# Swapping side chains on a nanobody against a rhodanese-like protein

The target was a rhodanese-like domain-containing protein from Dasania marina, and the sequence used may be a single domain of it. The site considered here comprised a helix near the N-terminus, the loops on either side, and nearby parts of the C-terminal region.

Target sequence: MKYPHVVSSVTPVQAKTLINSHDYSYLDVRTREEFSEGNVGGSVNIPLYFSIAIEEQLNNDFIADVAGVFERDSLIVVACKSGARSLAACELMLNAGFSGVVNMRGGFFGLRCDKTGAVIDKGWLDYYL

Starting nanobody (VHH): QVQLVESGGGLVQSGDSLRLSCTASGRTSSILLMGWYRQAPGKRRELVADIFDNGFAVYADSVKGRFTISRDNTKDTVYLQMNSLKPEDTAVYYCNAKREDEDPIYWGKGTQVTVSS

Folding the sequences together gives this model.
Amino acid sequence: MKYPHVVSSVTPVQAKTLINSHDYSYLDVRTREEFSEGNVGGSVNIPLYFSIAIEEQLNNDFIADVAGVFERDSLIVVACKSGARSLAACELMLNAGFSGVVNMRGGFFGLRCDKTGAVIDKGWLDYYL
Amino acid sequence: QVQLVESGGGLVQSGDSLRLSCTASGRTSSILLMGWYRQAPGKRRELVADIFDNGFAVYADSVKGRFTISRDNTKDTVYLQMNSLKPEDTAVYYCNAKREDEDPIYWGKGTQVTVSS
Repeated sequence: MKYPHVVSSVTPVQAKTLINSHDYSYLDVRTREEFSEGNVGGSVNIPLYFSIAIEEQLNNDFIADVAGVFERDSLIVVACKSGARSLAACELMLNAGFSGVVNMRGGFFGLRCDKTGAVIDKGWLDYYL
Repeated sequence: QVQLVESGGGLVQSGDSLRLSCTASGRTSSILLMGWYRQAPGKRRELVADIFDNGFAVYADSVKGRFTISRDNTKDTVYLQMNSLKPEDTAVYYCNAKREDEDPIYWGKGTQVTVSS
């Protein structure tokens, strides 16, 4: 794990700079339902999981779905709700030869400490609505 | 408000190395991105490399493997190590800096790099 690939992470501010100035695409790996309730304009939704409720429902075709939209050398910011699913998605994509992927830390909504409620990582919505 | 001063340009031969430096002064707190662009005669200014405050770097395909960008946040300085230089790398190299995503991009005056065959 620590030898083959290291997933680079960026903040939402860095991600927006990559999208605006360096031709990165925003890949949202949240569920279809999550995406429909609010998303980054111009982003592509390819769920890593179709459901994360009581029974998680993994998208077994995730890499095939990504390959149907993106080339292996495409530049992609990968995001989910708070950063965890998108980190896992980046690992899968790197292992499949997608060389231009970065994880967005904090995701769309941000990450909060469950115990204290304190913001650990700000999300896209904390900066851009 | 942010001033950028480049140094390290010059005339070299194909295969040589050069190291460019650029130091920011003025309102340098929260500089998000520093980088290098270049402009050859008759061509548009193009990205060479950018580097974020956390060290994440982006490179143009034409320089990957030959150039390395690095950044010293304590000195507000960005460096470009240029190895295996080619005549095609001949250009004026401009430093840039950006504090926040919607702030203006600040530019240096440029430094000439000339690579003879």

All structures and outcomes here were computed from a structural model, so they are plausible predictions that no experiment has checked. Residues are numbered sequentially along each chain, without an antibody numbering scheme. Each variant was built on, and compared with, the best design up to that point, which I call the template. The first template was the starting nanobody, which the model could not place reliably on the target.

## D101W

The first swap replaced the binder's Asp101, in CDR3, with tryptophan. The aspartate had no assignable contacts. According to the prediction, D101W made the binder worse at holding the target. The variant had no dependable pose either, so contacts could not explain the loss, and the template stayed.

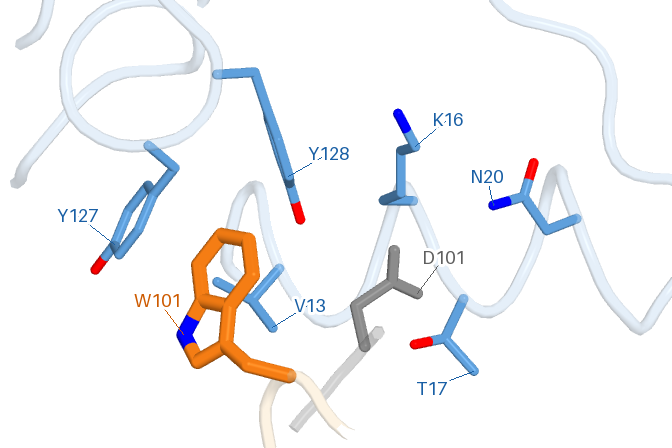
D101W near target Val13, Thr17, Tyr127 and Tyr128, with the old side chain gray, the new one orange and target residues blue. Throughout, dashed lines are the polar contacts of just the one model drawn; the text follows the consensus of the predictions, so the two can differ.

## N54F

This variant exchanged Asn54 of CDR2, also without known partners, for phenylalanine. Predicted binding dropped. The added ring did not settle the nanobody anywhere, and the swap was discarded.

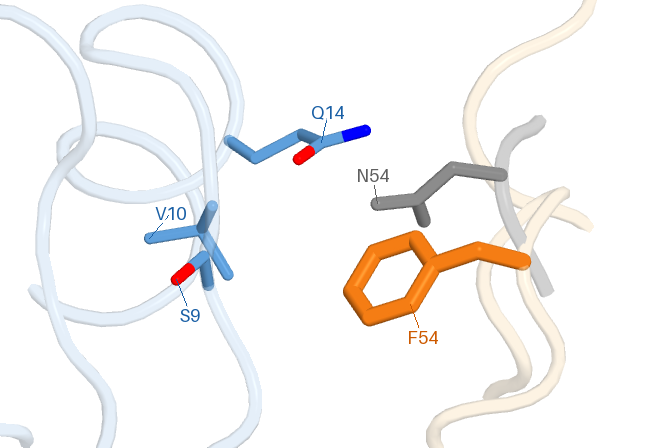
N54F beside target Ser9, Val10 and Gln14.

## D50Q, D53Y and F56V

Three CDR2 swaps removed two negative charges and shrank Phe56, none of which had defined contacts. The variant was expected to bind worse. Its position remained uncertain, leaving no structural explanation, and it was set aside.

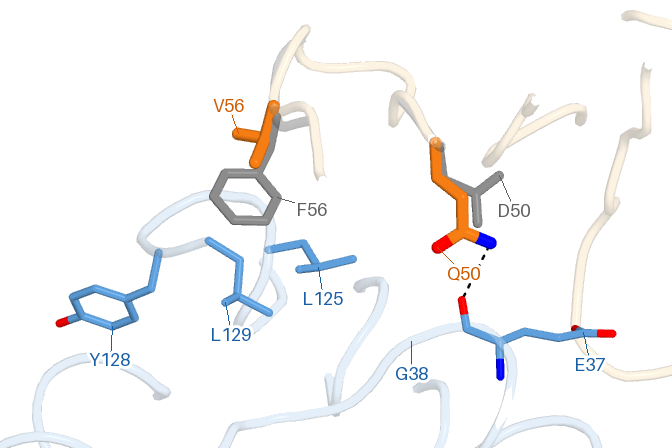
F56V and D50Q on superimposed designs, with target Glu37, Gly38, Leu125, Tyr128 and Leu129.

## D53T, N54L and V58T

Still in the unplaced CDR2, Asp53 and Val58 became threonines and Asn54 became leucine. In the model, these swaps weakened the binder's hold. No credible interface appeared, and the starting sequence remained the template.

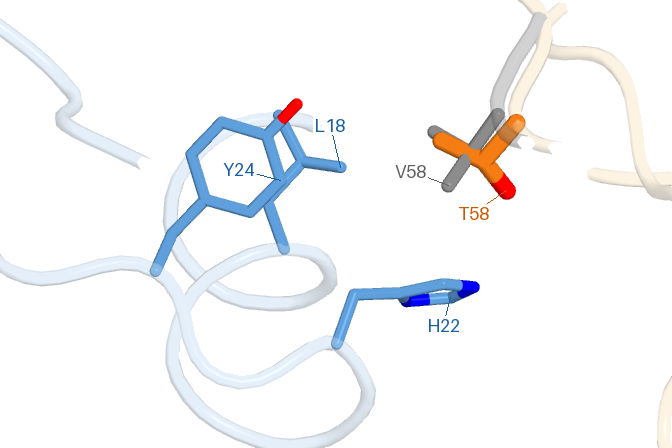
V58T near target Leu18, His22 and Tyr24.

## V58F, R99L and D101W

This variant enlarged Val58 in CDR2 and made Arg99 and Asp101 in CDR3 hydrophobic. None had established partners. Predicted binding rose, and the variant became the template.

The nanobody now had a defined pose. Phe58 lay against the target's His22, Tyr24 and Leu75, and Trp101 against Tyr127, while Leu99 made no persistent contact. A phenyl ring suits such an aromatic and aliphatic patch, so Phe58 was a plausible anchor. The swaps came together, however, and all I could conclude was that D101W had not sufficed alone.

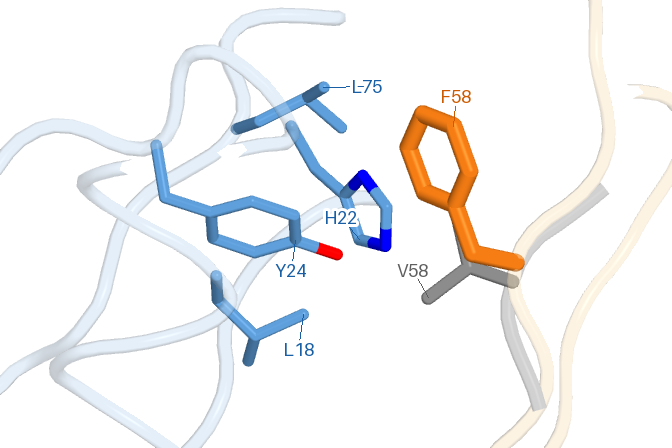
V58F with target Leu18, His22, Tyr24 and Leu75.

## F56L

The binder's Phe56, in CDR2, rested on target Ser8, Leu18 and Val102. Changing it to leucine was predicted to make binding far worse. The pose was lost, suggesting that this arrangement needed the ring's reach or breadth. The template kept Phe56.

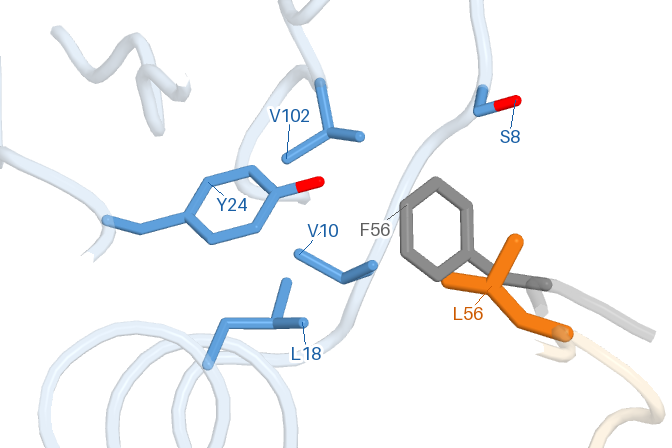
F56L among target Ser8, Val10, Leu18, Tyr24 and Val102.

## F52V, F58L and E102D

In CDR2, Phe52 covered Gln14, Thr17 and Leu18 on the target helix, and Phe58 met His22, Tyr24 and Leu75. Both became smaller aliphatic residues, while the binder's Glu102, which had no lasting contact, became aspartate. The model gave this variant a much poorer hold and no reliable placement. Removing two packed rings was the likely cause, though their shares could not be separated. Nothing was carried forward.

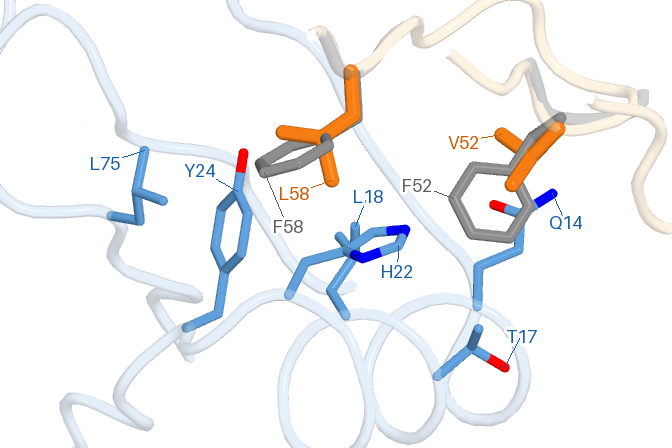
F58L and F52V on superimposed designs, with target Gln14, Thr17, Leu18, His22, Tyr24 and Leu75.

## D50E and E100M

Asp50 in CDR2 hydrogen-bonded to the target's His22, and Glu100 in CDR3 only grazed Val13. With glutamate and methionine in their places, computed binding fell and the pose became uncertain. The longer acid may have mismatched the distance to His22, but the methionine could also have been responsible. Both swaps were dropped.

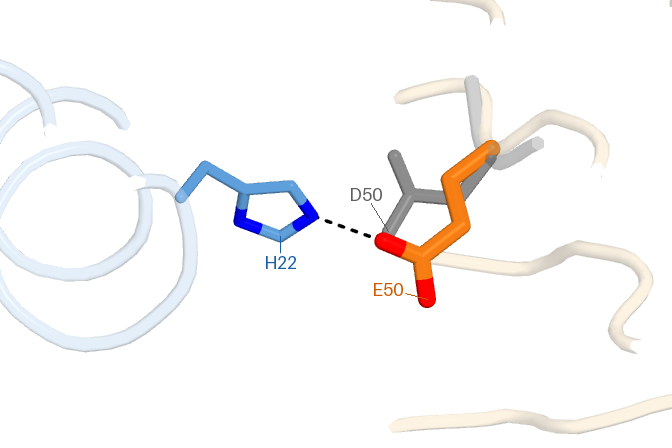
D50E next to target His22.

## W101D

The binder's Trp101, lying against target Tyr127, was returned to aspartate. The binder was expected to bind better, and this became the template.

Asp101 contacted Val13 and hydrogen-bonded to Tyr128. In this pose, a small polar residue apparently served better than an indole with just one partner. The reversal also showed that V58F and R99L together could sustain a pose without the tryptophan.

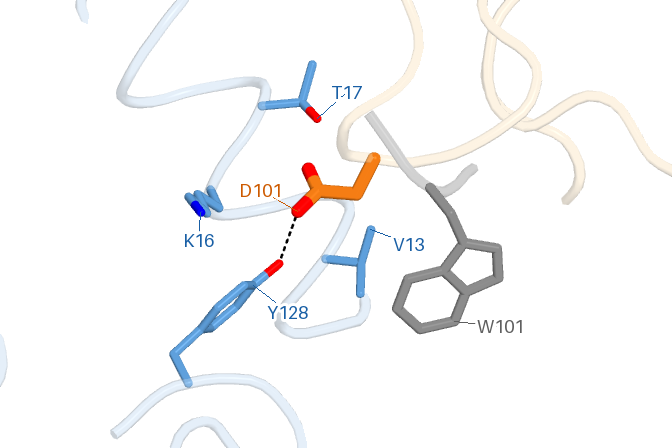
W101D on superimposed designs, with target Val13, Lys16, Thr17 and Tyr128.

## L32G and N54F

Leu32 in CDR1 leaned on the target's Val13, and Asn54 in CDR2 hydrogen-bonded to Gln14. They became glycine and phenylalanine. According to the prediction, the pair made the binder far better at holding the target, and both entered the template.

The pose shifted. The Gly32 backbone bonded to Gln14, and Phe54 settled on Val10. Binder Phe52 gained His22, Phe58 gained Leu18, and the Glu100 backbone bonded to Thr11. Meanwhile, Phe56 left Ser8 and Leu18, and Asp101 lost its bond to Tyr128. Removing the leucine probably let CDR1 approach the helix while the new ring covered a nonpolar spot. Neither swap was tested alone on this template, and N54F had not helped the starting sequence.

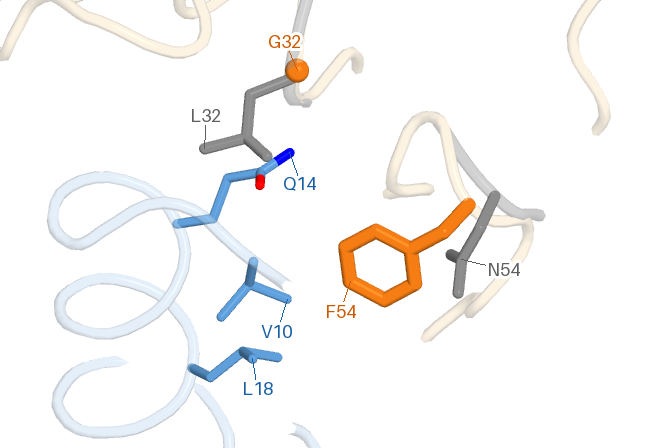
N54F and L32G on superimposed designs, with target Val10, Gln14 and Leu18.

## F54E and F58L

This variant put glutamate at Phe54, which sat on target Val10, and leucine at Phe58, which spanned Leu18, His22 and Tyr24. Predicted binding dropped steeply, and the model could no longer place the nanobody. A charge beside valine and a smaller residue at 58 could each have contributed. The template was unchanged.

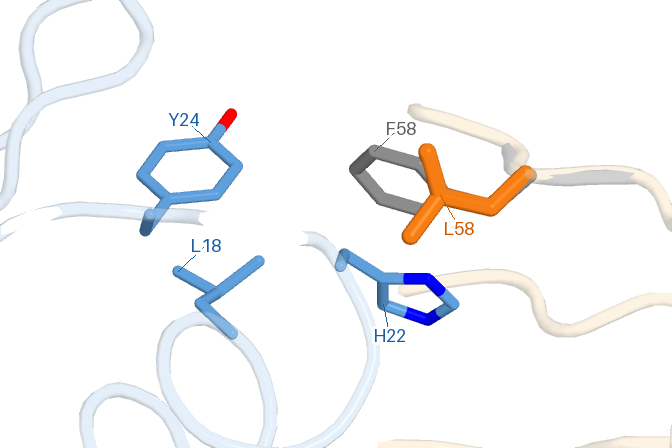
F58L on superimposed designs, with target Leu18, His22 and Tyr24.

## F58I

Here Phe58 alone was swapped, presenting isoleucine to the same three target residues. The binder was expected to bind far worse, and it had no dependable pose. Hydrophobicity alone seemed insufficient, probably because a branched side chain could not reproduce the flat ring's fit against His22 and Tyr24. Phe58 stayed.

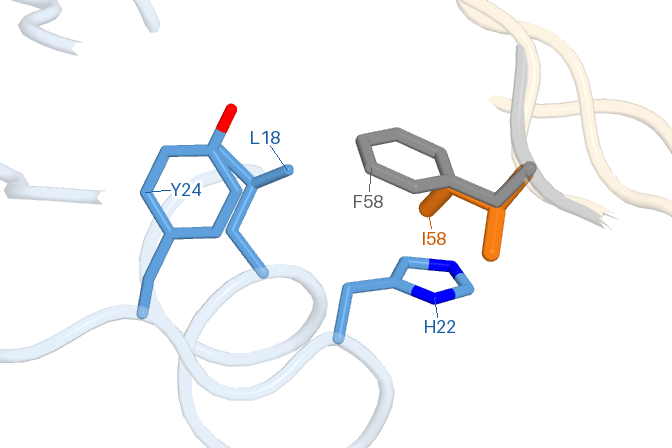
F58I on superimposed designs, facing target Leu18, His22 and Tyr24.

## E100V

The binder's Glu100 lay against target Thr11, hydrogen-bonded to it through the backbone, and formed a salt bridge with Arg105. In the model, valine left the binder's hold about the same. The backbone bond survived while the other contacts disappeared, which suggested that the salt bridge contributed little. The template retained glutamate.

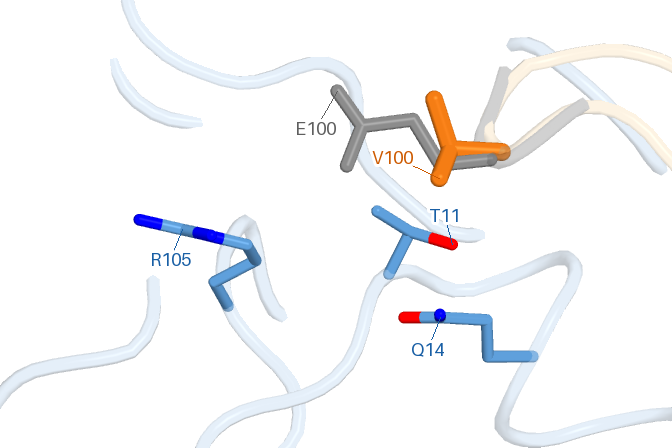
E100V with target Thr11, Gln14 and Arg105.

## F58S and D101M

Serine replaced Phe58 over target Leu18, His22 and Tyr24, and methionine replaced Asp101, which by now only brushed Val13 and Tyr127. Computed binding fell sharply, with no settled pose, and the variant was discarded. Given the isoleucine result, losing the ring could have explained this, so little was learned about methionine.

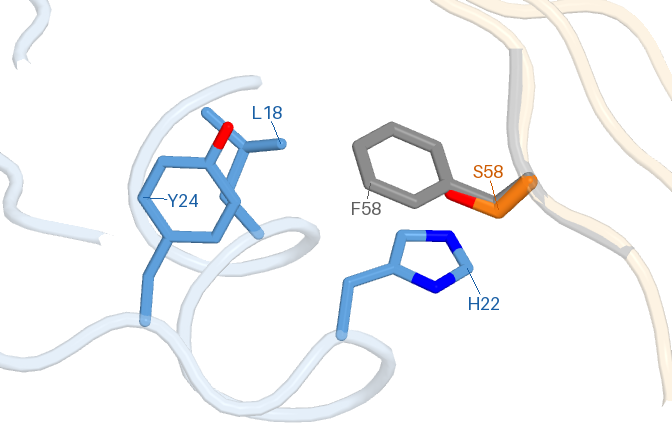
F58S on superimposed designs, with target Leu18, His22 and Tyr24.

## F56L in the shifted pose

F56L was tried again on a template whose Phe56 touched only target Val102. It was predicted to improve binding and was carried forward.

Leu56 made just glancing contact with Leu18 and Tyr24. Binder Phe54 gained Ser8, while Phe52 lost His22. The swap that had earlier undone the pose now helped, perhaps because the shift had relieved Phe56 of most of its packing and a smaller neighbor let Phe54 settle.

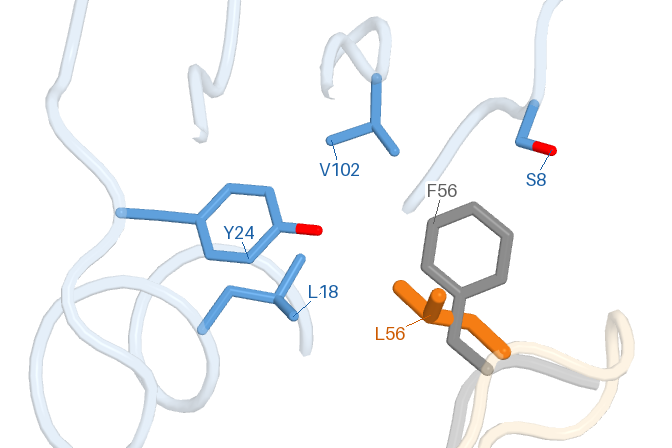
F56L with target Ser8, Leu18, Tyr24 and Val102.

## D101W and P104R

In CDR3, Asp101 was marginally in contact with target Val13 and Tyr127, and Pro104 had no regular partner. With tryptophan and arginine there, the modelled hold improved, giving a new template.

Trp101 nestled among Thr11, Pro12, Arg105, Asp121, Lys122 and Tyr127, and made a backbone hydrogen bond with Tyr127. Arg104 found no stable partner. Binder Leu33 and Lys98 both engaged Thr17, although Lys98 left Val13 and the Glu100 salt bridge broke. The shifted pose apparently offered the indole a pocket it had not reached before. That made Trp101 the likelier contributor, but an indirect effect of P104R on the loop remained possible.

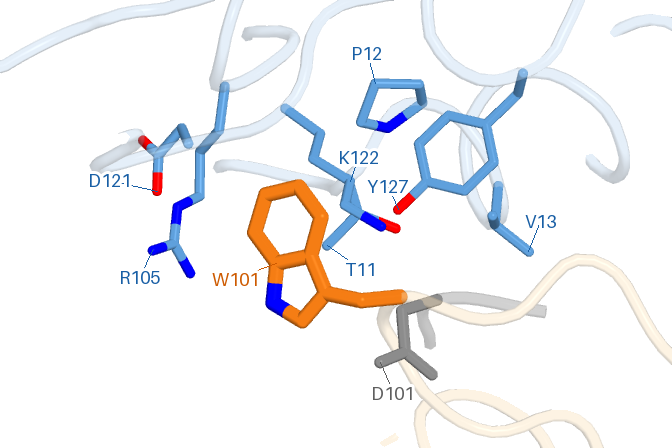
D101W among target Thr11, Pro12, Val13, Arg105, Asp121, Lys122 and Tyr127.

## L99V and W101F

Two CDR3 residues were made smaller: Leu99, which skimmed target Val13, and Trp101, which occupied that pocket. Predicted binding dropped heavily, and the template stood.

Phe101 kept only a faint contact with Tyr127, and Val99 had no consistent partner. Binder Lys98 regained Val13, but Glu100 lost its backbone bond to Thr11. The smaller ring probably failed to fill the pocket, though L99V may also have disturbed the loop.

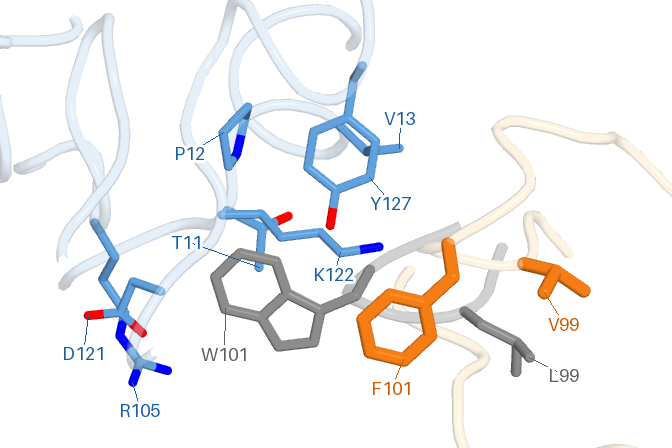
W101F and L99V with target Thr11, Pro12, Val13, Arg105, Asp121, Lys122 and Tyr127.

## The resulting design

The best design carried L32G, N54F, F56L, V58F, R99L, D101W and P104R. It was predicted to bind far better than the start, with a confidently modelled interface.

Final sequence: QVQLVESGGGLVQSGDSLRLSCTASGRTSSIGLMGWYRQAPGKRRELVADIFDFGLAFYADSVKGRFTISRDNTKDTVYLQMNSLKPEDTAVYYCNAKLEWEDRIYWGKGTQVTVSS

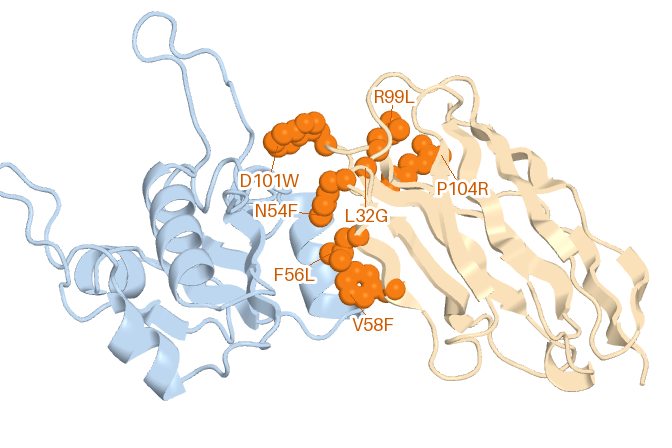
The whole final complex, with the target pale blue, the binder pale orange and side chains that differ from the start as orange spheres.

## What this target wants from a binder

The predictions favored aromatic CDR2 side chains along the target's N-terminal helix and flanking loops. The best supported was Phe58, over Leu18, His22 and Tyr24. Phe52 covered Gln14, Thr17 and Leu18, and Phe54 covered Ser8 and Val10. Once these were in place, leucine was preferred at 56. In CDR3, the final pose favored tryptophan at 101, in the pocket between target Pro12, Arg105 and Tyr127.

Hydrogen bonds surrounded this packing. The binder's Gly32 backbone and Asp53 bonded to Gln14, Asp50 to His22, Lys98 to Thr17, the Glu100 backbone to Thr11, and Asp103 to Tyr128. Most were not tested individually, and the salt bridge from position 100 appeared dispensable.

The predictions argued most clearly against replacing the ring at 58 with an aliphatic or small polar residue. From combined swaps only, they also discouraged shrinking Phe52 or lengthening Asp50, putting an acid at 54, and reducing the seated Trp101 to phenylalanine. Preferences at 56 and 101 reversed with context, so the side chains favored there should not be assumed to suit a different pose.